# Designing a minibinder for an archaeal DUF2284 protein

The target was a DUF2284 domain-containing protein from Archaea.

Target sequence: MVWEVQNNDVMIKKLKEVVIDHRSRAWCRLPYPGHPKGCPNYGKDETCPPKAPLLEEIAEPPFVLVAVKFDLEEHVKRMKERHPNWSDRKARCLLYWQKKVDKRLREICEKVASDMPNALILYKPEAHGVHVFETCRRAGLTLERNPKKVVWKVAIIGTKRNSSYQPK

Starting binder: GLRYVIEIVDVYPDYDDYGGGKSYYAEVDAFVYDENGEQVNSMFAVVKIDPDKGVKVLVDEEDQDNPETLAVTRKYMQEWANQQ

A model of the two together, with the target as the first chain:
Amino acid sequence: MVWEVQNNDVMIKKLKEVVIDHRSRAWCRLPYPGHPKGCPNYGKDETCPPKAPLLEEIAEPPFVLVAVKFDLEEHVKRMKERHPNWSDRKARCLLYWQKKVDKRLREICEKVASDMPNALILYKPEAHGVHVFETCRRAGLTLERNPKKVVWKVAIIGTKRNSSYQPK
Amino acid sequence: GLRYVIEIVDVYPDYDDYGGGKSYYAEVDAFVYDENGEQVNSMFAVVKIDPDKGVKVLVDEEDQDNPETLAVTRKYMQEWANQQ
């Protein structure tokens, strides 16, 4: 059974389509805060390009989008209350919030997957050739590349095609 | 001298542990007071704790130039981790 839920903090939606663009695999190499040379794990394990298999090689429909919202603006306010002399940039430092959002995403995905037979959770859909921004837009969620107030973290859940592949 | 107050705000697993180990994180506030009891500095850190490799204090770029507060925080968190 697949859940479909949308509220202010969570979207769980069965996808009508997953948009594929193999160029999305190169996005793991782009710089981001805390990682000026891109993903430190590029090429190191099966969840990162070039080792990560394409979506169609490992999974089949139905696909479920799971997205969680993080109120970055509220985080920034709380950090500045505890540290009044901090700049806006420092309060937004990815190091200080990303892991908590990742934890919540994993918890929700594991709950959704427990209701699906042979589920496979993909926490890095772009590594598998998914055009995440367009897939989300078609599902009703517009992602920002450099969000300032609200951040959405996204995973895709499908059905295993090859049980030997187990992403972290 | 200066007085340091180290507060552990949160502790959580490393879901992306690429070494397959038992690493985890602690979120830590460090407050620094002078002899008059006035706060002269504060820092927030994410401390990576690896039972085999020890602790690594991760801070924003601006705070990396505060070696005394970092050293005190690292020492405190290493001692705390050894008791877990």

All structures and binding outcomes here were computed, and none was measured in the lab.

## The binder's sheet and its neighboring loops

Versus the starting binder, which served as the first working design, Tyr25Trp/Phe31Tyr was predicted to bind equally well. Both binder positions lie on the second strand. Trp25 rested against the target's Lys99 as tyrosine had, and Tyr31 took over phenylalanine's contact with the target's His83. Trading one aromatic ring for another apparently preserved what these spots needed, and the edits were not kept.

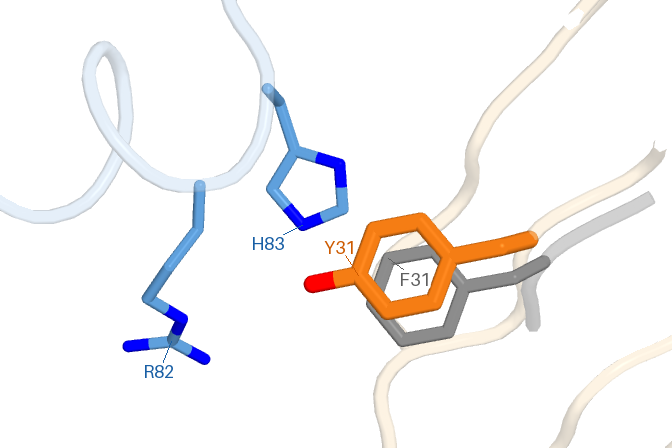
Phe31Tyr beside target Arg82 and His83, with the old side chain in gray, the new one in orange and target residues in blue. Only one of the repeated predictions is pictured each time, with dashes for its possible hydrogen bonds; the text follows the consensus of the predictions, so the two can differ.

Binding-wise, the Tyr15Lys/Leu58Asn variant was essentially unchanged in the prediction. In a binder loop, Tyr15 had lain against the target's Lys103 and Arg106, while lysine reached only Arg106. On the fourth strand, Asn58 still met the target's Leu95, suggesting that this contact did not require a hydrophobic partner. The working design stayed as it was.

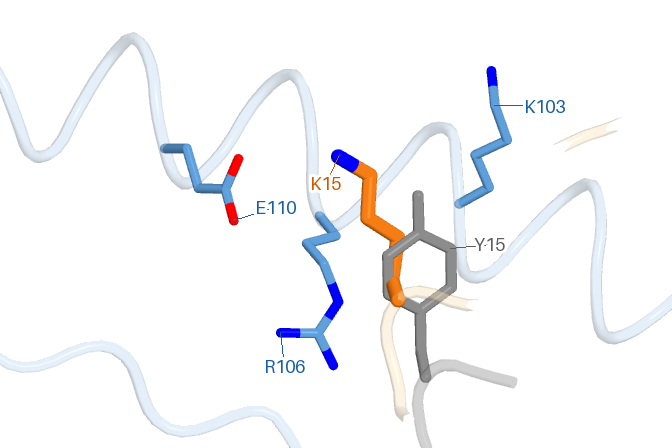
Tyr15Lys with target Lys103, Arg106 and Glu110.

Introducing Phe31Asn/Ser42Tyr brought a steep decline in predicted binding, and the binder could not be placed reliably. Both original residues had touched the target's His83, with Ser42, on the third strand, also hydrogen bonding to it. Losing the ring at 31 or crowding the histidine with a bulky tyrosine could each have been responsible.

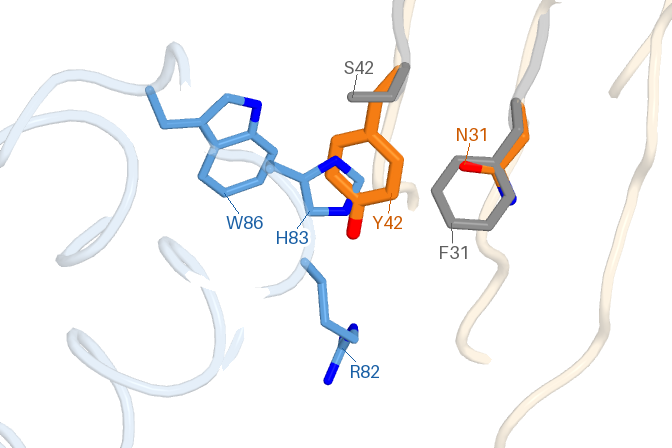
Ser42Tyr and Phe31Asn laid onto the earlier design's pose, near target Arg82, His83 and Trp86.

Glu27Phe/Val59Ala yielded a binder expected to grip the target far less firmly than the working design, with no dependable bound arrangement. Glu27, on the second strand, had formed a salt bridge with the target's Lys100, which phenylalanine cannot do. Val59, in a loop, had only grazed the target's Leu95 and Tyr96, though shrinking it may have mattered too.

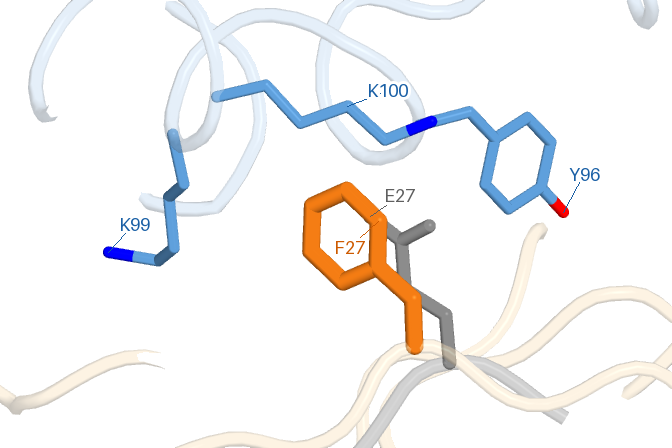
Glu27Phe with target Tyr96, Lys99 and Lys100.

## The fringe and the patch around target Tyr96

The Tyr18Asp/Met43Leu variant was predicted to bind about as well and was set aside. The binder's loop residue Tyr18 had brushed the target's Lys168, and aspartate made no lasting contact. On the third strand, Leu43 skimmed the target's His83 and Trp86, where methionine had skimmed His83. Both positions seemed peripheral, and a new contact between binder Asp60 and target Cys93 brought no evident benefit.

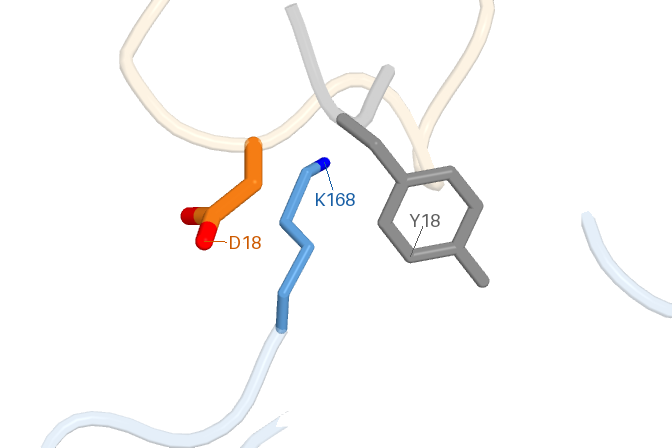
Tyr18Asp near target Lys168, with the old binder laid onto the new pose.

Against the working design, Asp16Pro/Asp60Arg was predicted to bind far worse, and its position on the target was uncertain. Both loop aspartates had made salt bridges, Asp16 with the target's Arg106 and Asp60 with its Arg89. Asp60 had also nestled against the target's Lys90 and Tyr96, with a backbone hydrogen bond to the latter. Removing two acids and putting a positive charge beside basic residues probably suited this surface poorly.

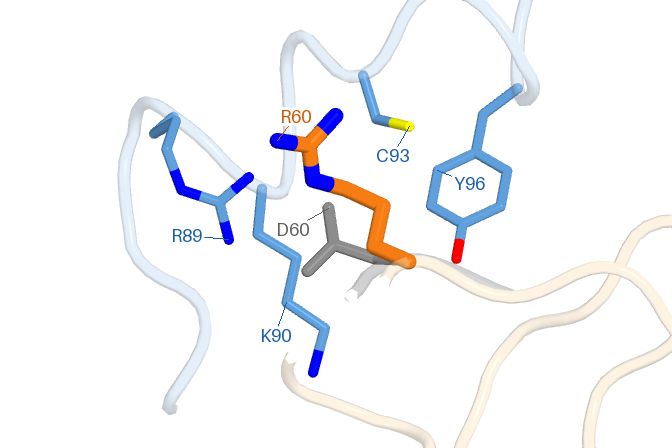
Asp60Arg laid onto the earlier design's pose, among target Arg89, Lys90, Cys93 and Tyr96.

Modelled binding of the Asp16Glu/Val46Tyr variant was severely impaired, and no convincing complex emerged. Glutamate preserved the charge with which Asp16 had paired with the target's Arg106. Tyrosine was the more drastic change, since the compact Val46, on the third strand, had fitted against the target's Leu95 and Tyr96. A large ring may not have had room there.

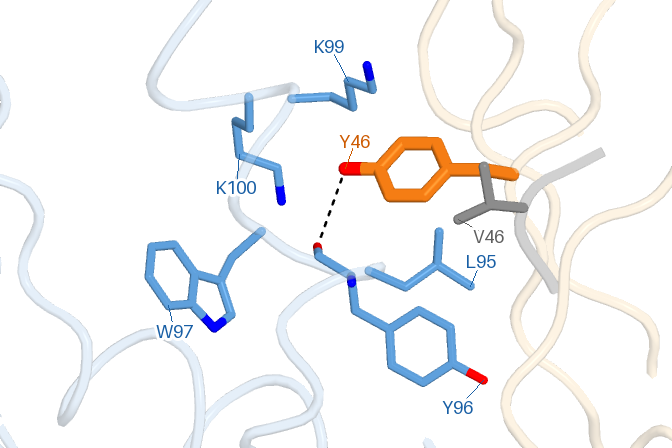
Val46Tyr with target Leu95, Tyr96, Trp97, Lys99 and Lys100.

## Acids facing target Lys100 and Arg89

With Glu27Asp/Leu58Gln came an improvement in predicted binding, and this became the working design. The shorter Asp27 retained the salt bridge to the target's Lys100, and Gln58 lay against the target's Leu95 as leucine had. Elsewhere, binder Tyr15 lost its contact with target Arg106. A shorter acid might hold its charge in place better, but the contacts did not explain the gain or show which edit supplied it.

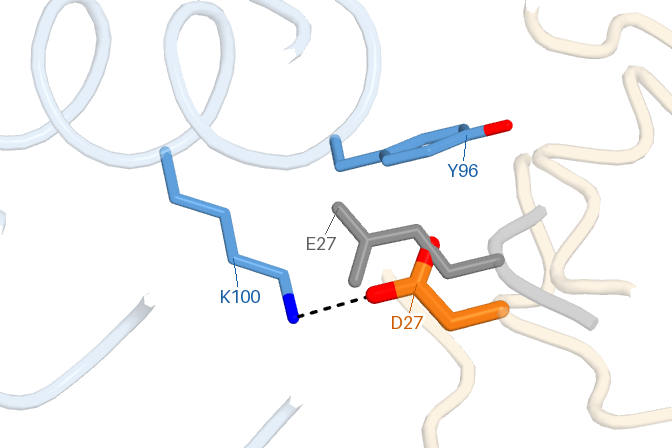
Glu27Asp with target Tyr96 and Lys100.

Met43Leu/Asp60Leu gave a binder predicted to hold the target less firmly. Leu43 grazed the same target residues as methionine and had been tolerated earlier, which pointed to position 60. Leucine there touched the target's Lys90, Cys93, Leu95 and Tyr96, but lost the Arg89 salt bridge and the backbone hydrogen bond to Tyr96. Binder Phe44 and Val46 also gave up interactions with Tyr96. New contacts, from binder Phe31 to target Arg82 and binder Glu62 to target Lys90, did not compensate.

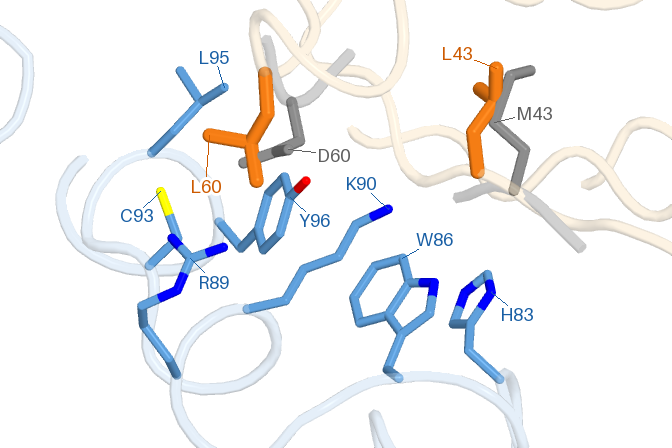
Asp60Leu and Met43Leu with target His83, Trp86, Arg89, Lys90, Cys93, Leu95 and Tyr96.

The Asp10Ser/Asp60Ser variant bound worse in the prediction. On the first strand, Asp10 had been bridging to the target's Lys100, which serine only brushed. Ser60 lost the bridge to the target's Arg89 and made just glancing contacts nearby, while binder Val46 came away from target Tyr96. Binder Ser42 gained a hydrogen bond to target Trp86, but small polar groups seemed a poor substitute for the two charges.

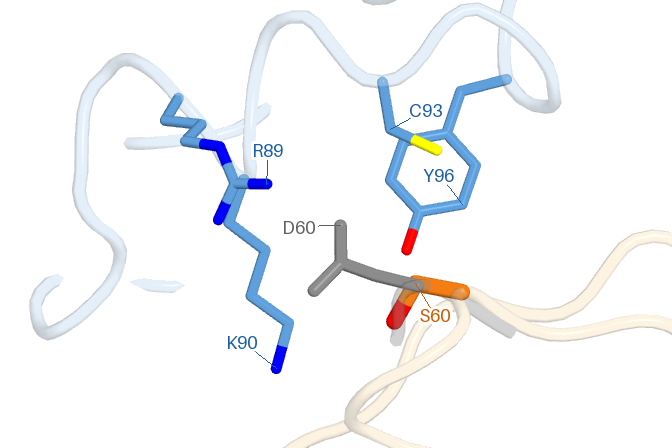
Asp60Ser with target Arg89, Lys90, Cys93 and Tyr96.

## The strands and the first helix

Compared with the working design, Tyr12Val/Phe44Lys was expected to bind far worse, and it found no reliable placement. Tyr12, on the first strand, had been leaning on the target's Lys100. Phe44, on the third, had sat among the target's Met79, Trp86 and Tyr96, with a backbone hydrogen bond to Tyr96. Putting a charge into that hydrophobic cluster was plausibly costly, although the lost ring at 12 may have contributed.

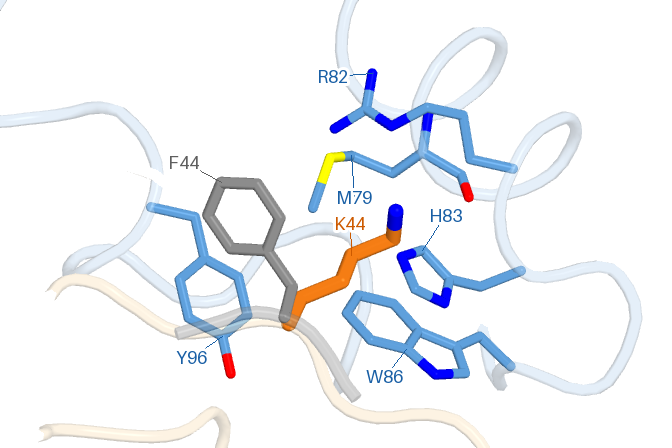
Phe44Lys laid onto the earlier design's pose, among target Met79, Arg82, His83, Trp86 and Tyr96.

For Met43Lys/Glu62Asp, predicted binding was badly impaired. In the binder's first helix, Asp62 kept the salt bridge that glutamate had made with the target's Arg89. Lys43, however, brought a positive charge close to the target's Lys90, whereas methionine had merely skirted His83 and Trp86. Repulsion was the likelier explanation: even a peripheral position may be sensitive to charge.

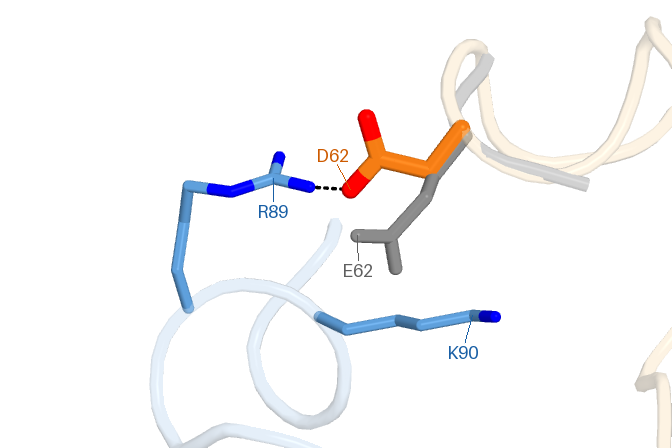
Glu62Asp with target Arg89 and Lys90.

Introducing Phe31Val/Val59Ser caused a large drop in computed binding and left the complex poorly defined. Valine removed the ring that had rested on the target's His83, and serine replaced a hydrophobic residue at the edge of the target's Leu95 and Tyr96. Both positions had figured in earlier large losses, also with partner edits, so their effects could not be separated.

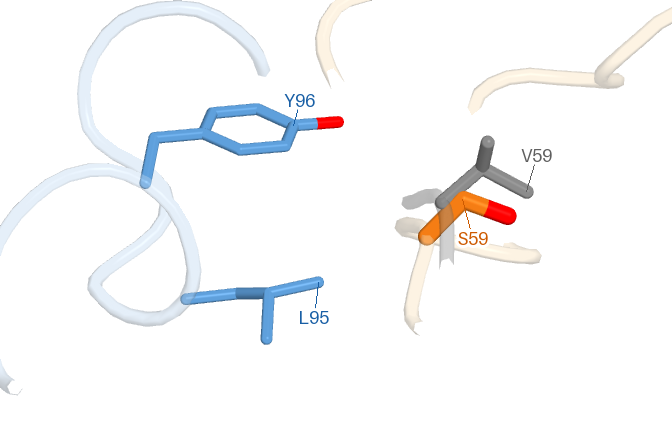
Val59Ser with target Leu95 and Tyr96.

## The loop facing target Arg106

Pro13Ser/Asp16Glu yielded a binder predicted to grip the target more firmly, and both edits entered the working design. Pro13, on the first strand, had made no consistent contact, while serine lightly touched the target's Lys103. Glu16 traded the Arg106 salt bridge for faint contacts with the target's Lys99 and Arg106, and binder Tyr15 settled back onto Arg106. Removing proline may have let the loop adjust, though neither edit was isolated. Glu16's presence here also made Val46Tyr the likelier cause of their earlier joint loss.

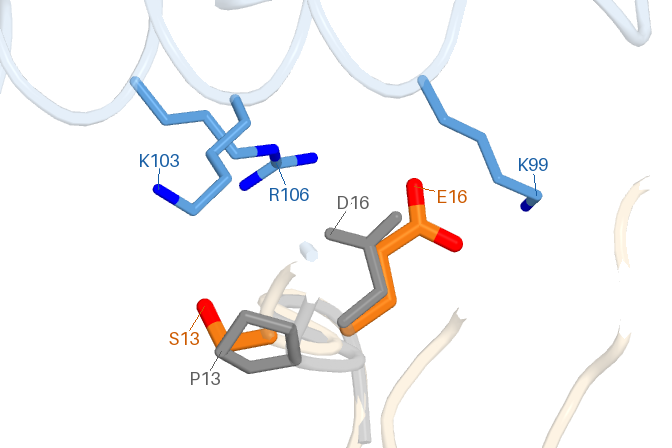
Asp16Glu and Pro13Ser with target Lys99, Lys103 and Arg106.

The Tyr15Gln/Val59Leu variant was predicted to bind much worse. Tyr15 had covered the target's Asp102, Lys103 and Arg106, but glutamine only grazed Arg106. Leu59 brushed the target's Leu95 and no longer reached Tyr96. Binder Phe44 and Val46 also lost interactions with Tyr96, and binder Asp10 stopped packing against target Lys100. New salt bridges, from binder Glu7 to target Arg82 and binder Asp14 to target Arg106, did not rescue it. Since position 15 had tolerated lysine, a disturbance at 59 seemed more likely.

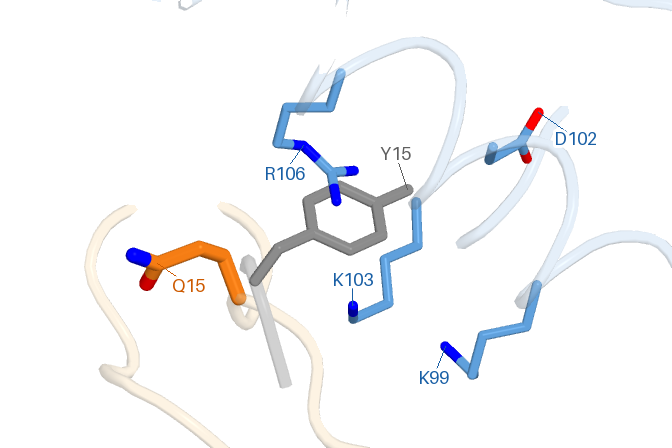
Tyr15Gln with target Lys99, Asp102, Lys103 and Arg106.

Versus the working design, Tyr15Asp/Phe44Tyr bound about equally well in the prediction and was not adopted. Tyr44 reproduced phenylalanine's contacts with the target's Met79, Trp86 and Tyr96. Asp15 lost steady contact with the target, and binder Asp10 again lost its packing on target Lys100. Neighbors may have compensated, as binder Ser13 gained a backbone hydrogen bond to target Lys103 and binder Asp14 a salt bridge to target Arg106. The ring at 15 looked dispensable.

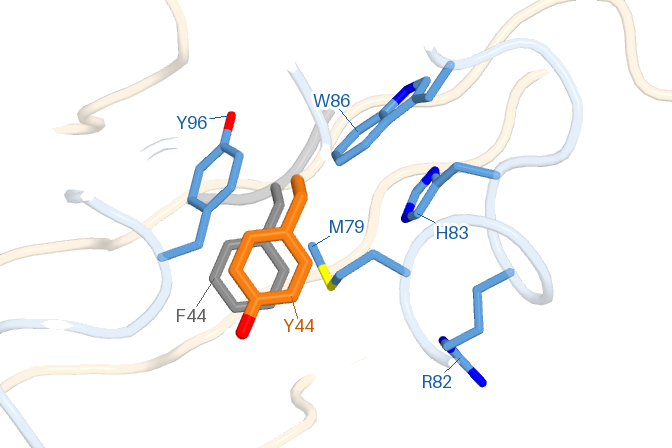
Phe44Tyr with target Met79, Arg82, His83, Trp86 and Tyr96.

## Around target Trp86 and Lys90

Predicted binding was improved in the Phe44Met/Glu68Asp variant, which became the working design. Met44 kept the contacts with the target's Met79, Trp86 and Tyr96, including the backbone hydrogen bond. Binder Val9 now met target Arg82 and binder Ser42 gained a backbone hydrogen bond to target Trp86, while binder Asp10 lost its packing on target Lys100. Position 68, in the second helix, made no steady target contact with either acid. Flexible methionine may have let the sheet seat more closely, though it was not tested alone.

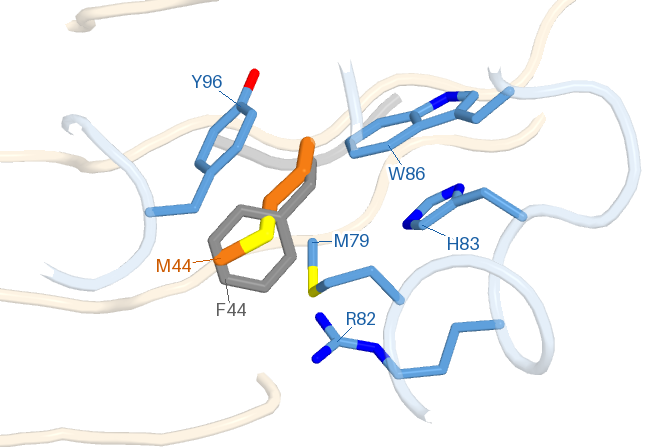
Phe44Met with target Met79, Arg82, His83, Trp86 and Tyr96.

Introducing Tyr25Gln/Asp63Ala produced a sharp decline in predicted binding, with no trustworthy placement on the target. Glutamine removed the ring that had lain along the target's Lys99, and alanine removed an acid in the first helix that had paired with the target's Lys90. Either loss could have mattered, and the edits were discarded.

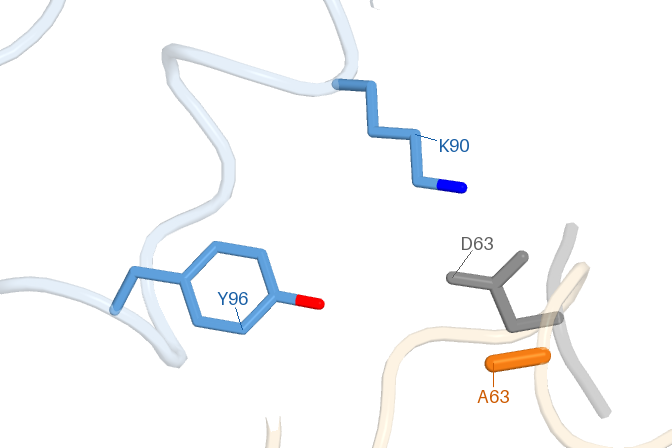
Asp63Ala with target Lys90 and Tyr96.

## What this target wants from a binder

The best design carried Pro13Ser/Asp16Glu/Glu27Asp/Phe44Met/Leu58Gln/Glu68Asp. It was predicted to bind far better than the starting binder, with a confidently modelled interface.

Final binder: GLRYVIEIVDVYSDYEDYGGGKSYYADVDAFVYDENGEQVNSMMAVVKIDPDKGVKVQVDEEDQDNPDTLAVTRKYMQEWANQQ

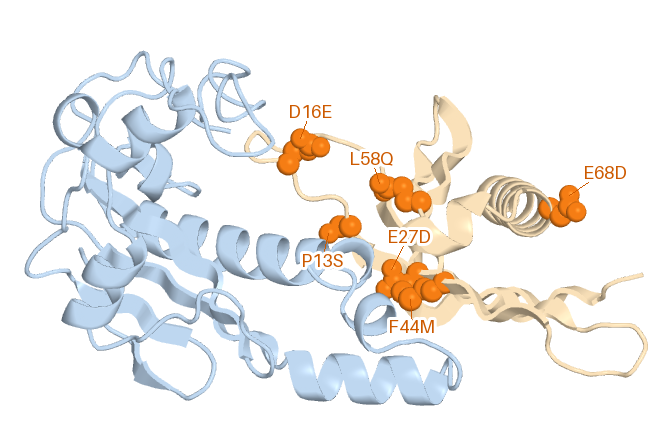
The whole final complex, with the target in pale blue, the binder in pale orange and side chains that differ from the start as orange spheres.

Because edits came in pairs, the lessons for single positions remain inferences. The predictions favored a hydrophobic center: methionine or an aromatic ring at binder position 44, against the target's Met79, Trp86 and Tyr96, and a compact valine at 46, against its Leu95 and Tyr96. Valine also looked safest at 59, where every replacement accompanied a large loss despite its light contact.

Around that center, the predictions favored acids facing the target's basic residues. Binder Asp10 and Asp27 paired with target Lys100, Asp29 with target Arg82, and Asp60, Glu62 and Asp63 with target Arg89 and Lys90 between them. The case was strongest for Asp60, as every design that replaced it fared worse. Aromatic rings at binder positions 25 and 31, on target Lys99 and His83, appeared worth keeping, as did the small, hydrogen-bonding Ser42 and perhaps Tyr12. Positions 15, 18 and 58 were more forgiving.

The predictions argued against positive charges at binder positions 43, 44 and 60, bulky rings at 42 and 46, and trading the acids around Tyr96 for neutral side chains.